Engineer: The target is the lipoprotein with a Yx(FWY)xxD motif from a Chloroflexota bacterium.

Target sequence: MRKALLLILAPALLAACGSPGSAATPGGYGAPAATVTPAATPSQTATPAPTPTPAPTTVPPTVNPGVLVARNASLGAILVNPQGRTLYYFVPERGGTVVCTGQCTSVWPPSFTANPSAPVAAGVSGQLGVVARAGGEQITYNRWPLYTFAGDMQAGQTNGQGVFGFGGKWFVATPNLQP

Starting minibinder: SEERKRRLLEEFRREMSEEEFRIFQELVRLADGMTMRELYEELRRKTGRDPKLRRYIFMFLAEYLMESPEHFRRLVREYEKFEEEFERRERERQ

Co-folded model of the target and the binder:
Amino acid sequence: MRKALLLILAPALLAACGSPGSAATPGGYGAPAATVTPAATPSQTATPAPTPTPAPTTVPPTVNPGVLVARNASLGAILVNPQGRTLYYFVPERGGTVVCTGQCTSVWPPSFTANPSAPVAAGVSGQLGVVARAGGEQITYNRWPLYTFAGDMQAGQTNGQGVFGFGGKWFVATPNLQP
Amino acid sequence: SEERKRRLLEEFRREMSEEEFRIFQELVRLADGMTMRELYEELRRKTGRDPKLRRYIFMFLAEYLMESPEHFRRLVREYEKFEEEFERRERERQ
Repeated sequence: MRKALLLILAPALLAACGSPGSAATPGGYGAPAATVTPAATPSQTATPAPTPTPAPTTVPPTVNPGVLVARNASLGAILVNPQGRTLYYFVPERGGTVVCTGQCTSVWPPSFTANPSAPVAAGVSGQLGVVARAGGEQITYNRWPLYTFAGDMQAGQTNGQGVFGFGGKWFVATPNLQP
Repeated sequence: SEERKRRLLEEFRREMSEEEFRIFQELVRLADGMTMRELYEELRRKTGRDPKLRRYIFMFLAEYLMESPEHFRRLVREYEKFEEEFERRERERQ
């Protein structure tokens, strides 16, 4: 049965590169992509006034956080990266031990921080940290290492919620995720 | 490798219900002669109008059938494209 579906390989996909959502420099409110409505054509009259108000934050403004909170229609508050990509945790990694390695990371890329000395999150009540692994310092939330999912084609998707792969289940990280 | 696939089958049998595993195994047998579109259509037929079940089973198929990390990414991305295409067609027929 090793004859895999090579025949359906769309050839030459560039699928690999250029995905680092570098264009999505988040504004810091944690909702830019997750609340973008596809065609939610609500002809509103009472424009929810552009609630531009940055939530009053006690967070020092000196560092962009690596983890933000967004609203998801099905899941409520969820954790996203600065580009609005949904963050996930892997149940076998309870307690902070990295288990997702090798091929696992191509499907579930770890969320690395460019500044491991002080990852700061606006609007997040849990504890941020880092765990060292191949490739750099991975952001953790309440000790859970955080990942994105290759099956999320755009910000706001949560296609990895509840799936099984690489020896365990994957779930969207939420602000109330327990250590 | 064959060892990896044996280990995966044992693991998947424990994780999936009997009916889910039966669907999975049938699709694995059929996959050798199918395009990704044909495999998706068969998966859709076996899971009916249950998109959560469909994605759940597909993720087992993708891990089982992948030959490389890049192959898995392509399998997942093609699945989501077909899902969007077919869901759109269903809406238009209503």

Analyst: All structures and outcomes here are computed predictions, not measurements.

Engineer: What verdict would you give the binder replacement Glu63Tyr?

Analyst: Unfavourable; predicted binding goes down. Glu63, in helix 4, rests against target Gly165 and hydrogen bonds to the backbone of target Phe166. Tyrosine keeps both contacts and adds packing with Phe166, but the binder shifts. Despite new packing elsewhere, binder Glu15 loses its salt bridge to target Lys169, binder Arg73 its hydrogen bond to target Ser106, and binder Pro69 its contact with target Gln103. Fitting the ring may cost more than it returns.

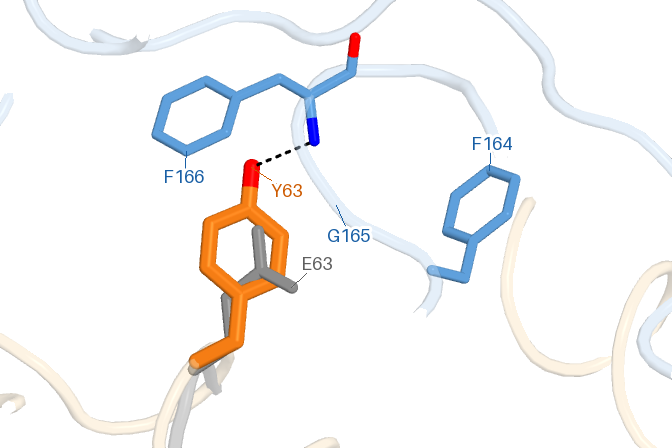
Glu63Tyr, with the old binder laid onto the new pose, the old side chain gray, the new one orange and target Phe164, Gly165 and Phe166 blue. These views use one predicted model apiece and draw its polar contacts as dashes; the text goes by what most predictions agree on, which may be fewer bonds.

Engineer: Is the Phe12Arg mutant a stronger or weaker binder than the working design?

Analyst: Far weaker, by prediction. Phe12, in binder helix 1, lies against target Phe164. With arginine, the binder cannot be placed reliably, so the new contacts are unknown. A charged, flexible side chain is probably a poor substitute for one ring meeting another.

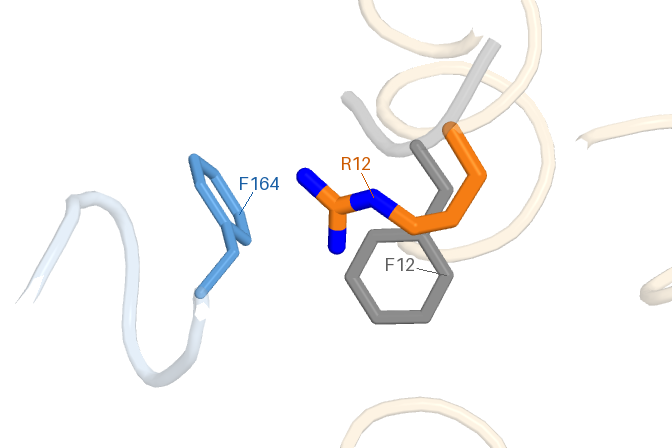
Phe12Arg laid onto the earlier pose, beside target Phe164.

Engineer: Can I order Met59Arg without worrying about losing binding?

Analyst: No, binding is expected to drop sharply. Met59 reaches from binder helix 4 to target Phe149 and Val163, and the mutant has no dependable bound arrangement. Arginine presumably brings a charge into a nonpolar patch that cannot make up for the water it must shed.

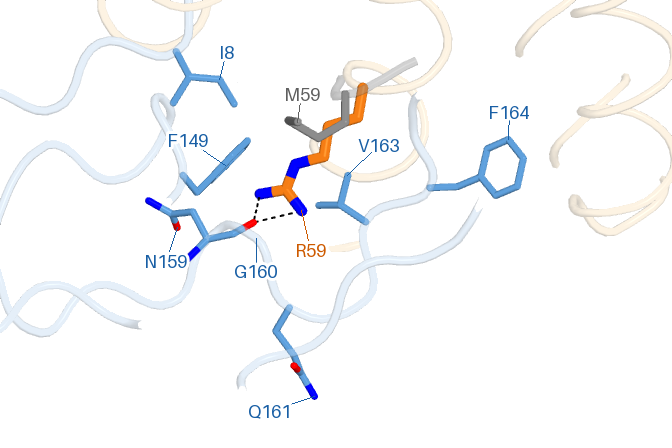
Met59Arg among target residues including Phe149, Asn159, Val163 and Phe164.

Engineer: Does Arg29Ile compromise binding?

Analyst: No, it roughly matches the working design in the predictions. The pose moves, but neither side chain at this helix 2 position holds a lasting contact with the target, which may be why losing the charge matters little. Arg29 stays.

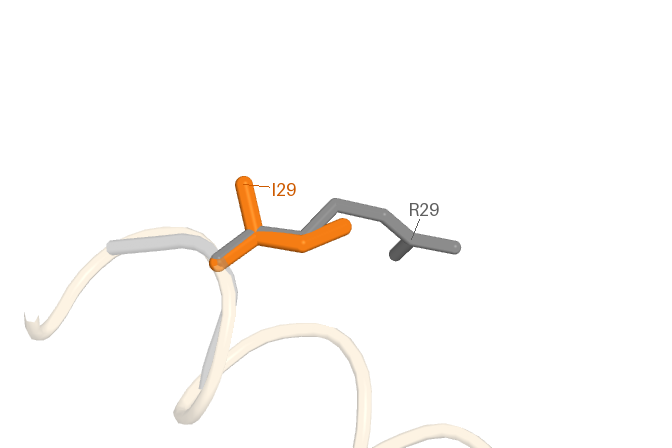
Arg29Ile, with the old binder laid onto the new pose and no target residue close enough to draw.

Engineer: Would Asp32Trp tighten or loosen the grip on the target?

Analyst: Loosen it greatly, as modelled. Asp32 sits in a binder loop and only grazes target Lys3, yet the mutant yields no trustworthy pose. So faint a contact hardly explains the loss. Aspartate often supports turns, and a bulky ring might disturb the loop.

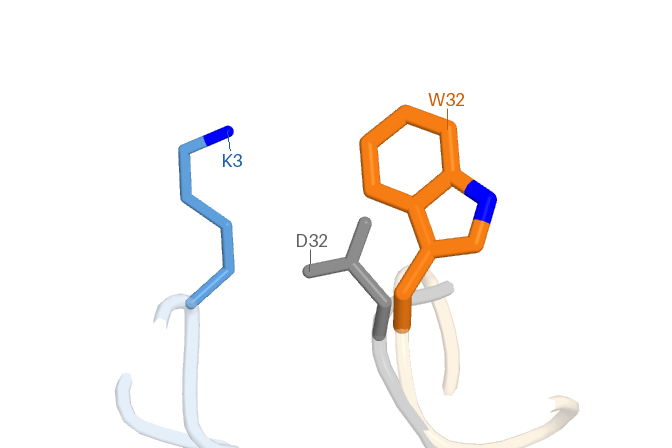
Asp32Trp laid onto the earlier pose, near target Lys3.

Engineer: What does Arg55Lys do to the strength of the complex?

Analyst: It is predicted to strengthen it. At this helix 4 position, both side chains touch target Asn159 and hydrogen bond to it. The binder resettles, bringing its Met66, Phe72 and Val76 against target Val107, Phe149 and Met153, respectively. Binder Pro69 leaves target Gln103, and binder Arg73 loses its bond to the backbone of target Ser106. Lysine keeps the positive charge with a smaller tip, which may allow that extra nonpolar packing. Lys55 joins the working design.

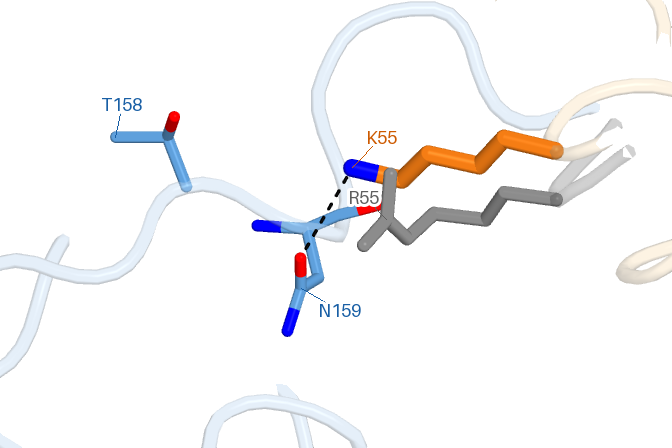
Arg55Lys beside target Thr158 and Asn159.

Engineer: How would you judge Asp32Phe for binding?

Analyst: Very unfavourable; computed binding falls a long way. The pose changes, but neither residue engages the target steadily, so the contacts offer no explanation. Both tryptophan and phenylalanine fare badly here, suggesting that this binder loop needs something aspartate supplies, perhaps its small size or its charge.

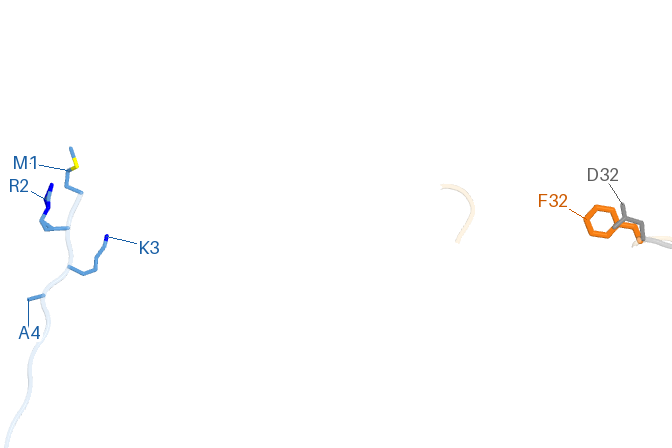
Asp32Phe near target Met1, Arg2, Lys3 and Ala4.

Engineer: Is the Glu80Phe mutant stronger or weaker than the working design?

Analyst: Much stronger, in the predictions. Glu80, in binder helix 5, hydrogen bonds to target Gln157 and Asn159. Phenylalanine gives up those bonds and lies against Asn159. As the pose adjusts, binder Lys55 leaves Asn159 to bond with the backbone of target Gln161, and binder Met66 parts from target Val107. Surface hydrogen bonds compete with water, so covering this patch with a ring may be worth more. Phe80 is carried forward.

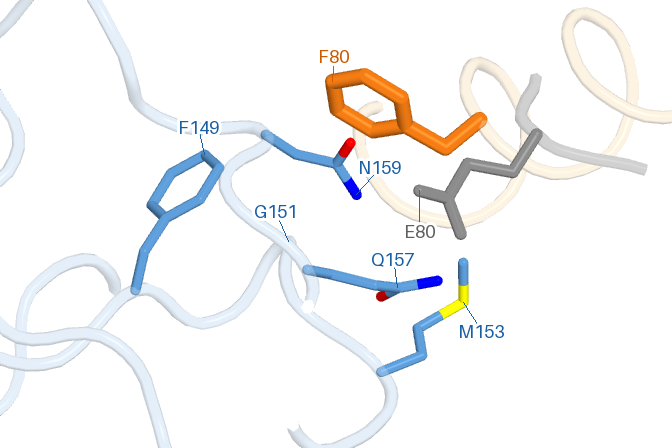
Glu80Phe with target Phe149, Gly151, Met153, Gln157 and Asn159.

Engineer: Can I order Thr35Ser without risking binding?

Analyst: Yes, predicted binding holds about steady. Thr35 is in a binder loop and has no persistent target contact. Serine has none either, although the pose shifts. The missing methyl group seems unimportant, and the working design keeps threonine.

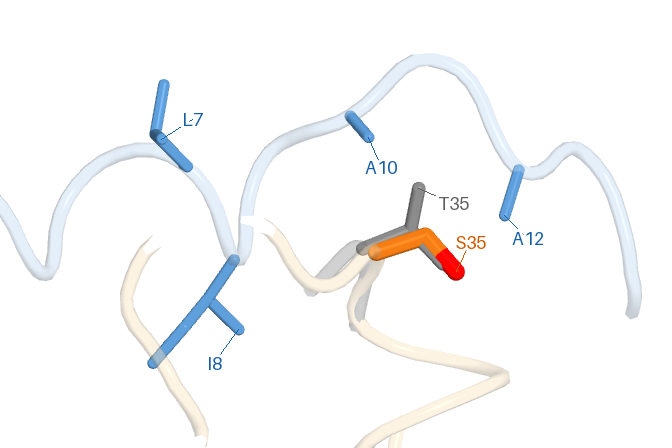
Thr35Ser, with the old binder laid onto the new pose, near target Leu7, Ile8, Ala10 and Ala12.

Engineer: Does Thr35Asp compromise binding?

Analyst: No, modelled binding is about level. Aspartate also stays without a regular partner on the target, so this loop position appears to tolerate a negative charge without profiting from it. The replacement is not kept.

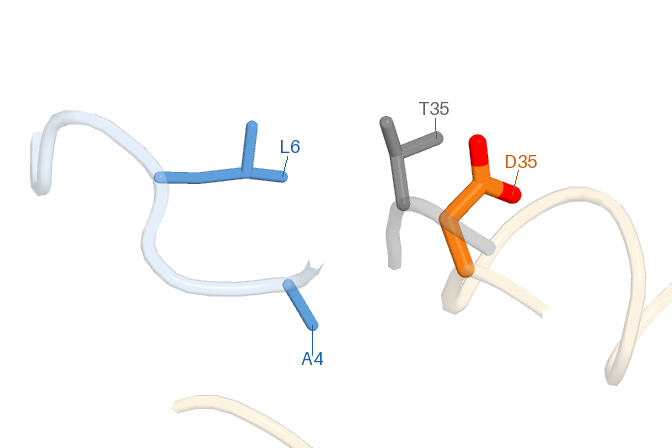
Thr35Asp near target Ala4 and Leu6.

Engineer: Would Glu15Gly tighten or loosen the grip?

Analyst: It is expected to loosen it severely. Glu15, in binder helix 1, leans on target Phe164 and forms a salt bridge with target Lys169. Glycine loses the bridge and scarcely reaches Phe164, and binder Glu11 loses contact with that ring too. Glycine also tends to destabilise helices, so charge, packing and helix stability could all contribute.

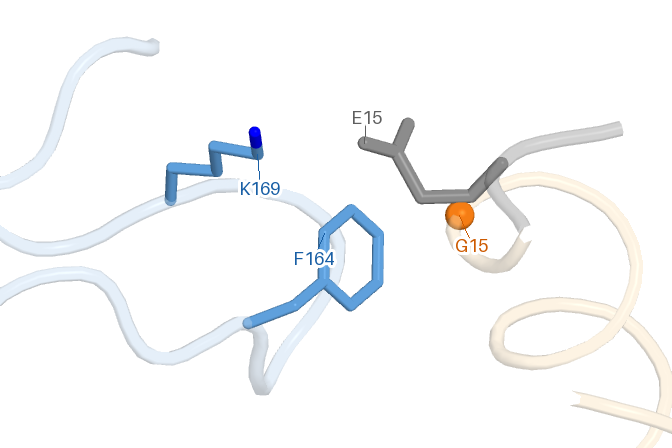
Glu15Gly beside target Phe164 and Lys169.

Engineer: What does Phe80His do to the strength of the complex?

Analyst: Weakens it, by prediction. Histidine still meets target Asn159, but in the altered pose binder Lys55 also settles against Asn159, while binder Met59 loses target Phe149. Together with the glutamate comparison, this suggests that the site prefers a hydrophobic ring to a more polar side chain. Phe80 stays.

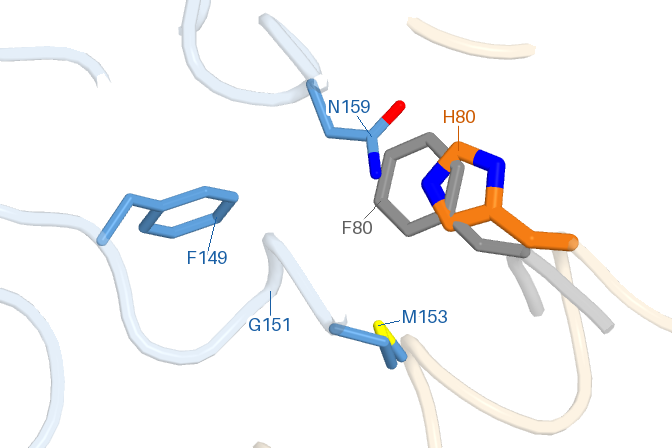
Phe80His with target Phe149, Gly151, Met153 and Asn159.

Engineer: What is your verdict on Glu11Ile?

Analyst: Neutral; computed binding is essentially flat. Glutamate and isoleucine both reach from binder helix 1 to target Phe164. That contact probably relies on side-chain carbons, which either can supply. The working design retains Glu11.

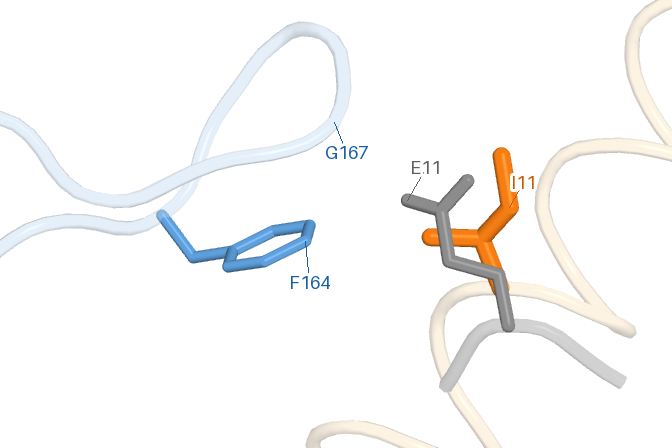
Glu11Ile beside target Phe164 and Gly167.

Engineer: Is the Met66Ala mutant a stronger or weaker binder?

Analyst: Stronger, as predicted. In the working design, Met66 sits in a loop and only brushes target Gln103, and alanine makes no stable contact. The gains appear elsewhere as the binder moves: its Phe80 adds packing with target Phe149 and Gly151, and its Glu84 hydrogen bonds to target Gln157, though its Pro69 leaves target Ser106. Trimming an underused side chain may let helix 5 seat better. Ala66 is carried forward.

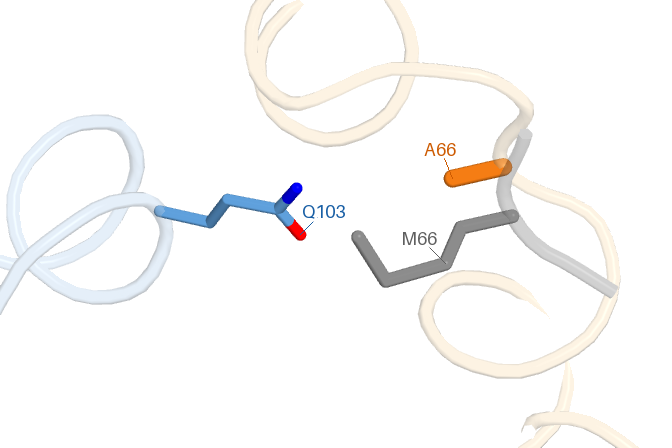
Met66Ala near target Gln103.

Engineer: Can I order Arg74Met without worrying about binding?

Analyst: Yes, binding is expected to stay much the same. Arg74, in binder helix 5, just skims target Ala12, whereas methionine rests against target Ile8. That nonpolar contact brings no evident benefit, so Arg74 stays.

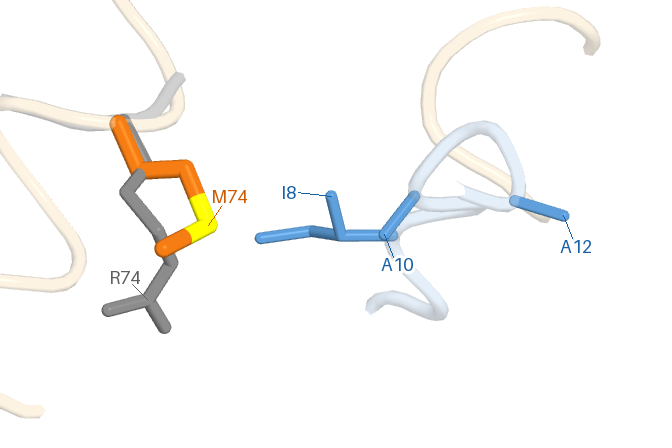
Arg74Met near target Ile8, Ala10 and Ala12.

Engineer: Which design comes out best overall?

Analyst: Arg55Lys+Met66Ala+Glu80Phe. It is predicted to bind far better than the starting design, and its interface is modelled with confidence.

Final sequence: SEERKRRLLEEFRREMSEEEFRIFQELVRLADGMTMRELYEELRRKTGRDPKLRKYIFMFLAEYLAESPEHFRRLVREYFKFEEEFERRERERQ

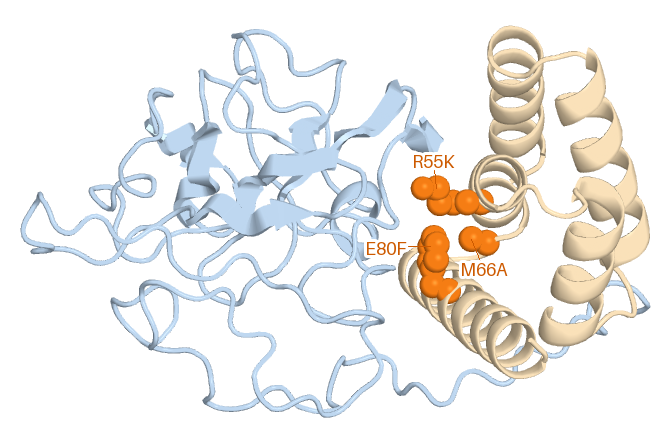
The whole final complex, with the target pale blue, the binder pale orange and binder Lys55, Ala66 and Phe80 as orange spheres.

Engineer: What does this target want from a binder?

Analyst: The predictions favour nonpolar cover for its aromatic residues, supported by polar contacts. Around target Phe164, that means rings at binder positions 12 and 60, and glutamate at 15, which also pairs with target Lys169. Binder position 11 accepts glutamate or isoleucine. Around target Phe149, they favour hydrophobic side chains, notably methionine at binder position 59 and phenylalanine at 80, where glutamate and histidine do less well. Binder Val76 joins that patch, and binder Phe72 covers target Val107 and Phe166, though these two and Phe60 are supported by contacts alone.

On the polar side, the predictions prefer binder Lys55 and Glu63, both bonding to the target's backbone. At binder position 66, small alanine does better than methionine. They argue against arginine at binder positions 12 and 59, glycine at 15, tyrosine at 63 and large aromatics at 32, while the replacements at 29, 35 and 74 make little difference. A new local contact is only part of the outcome, so judge each replacement by how the whole modelled interface settles around it.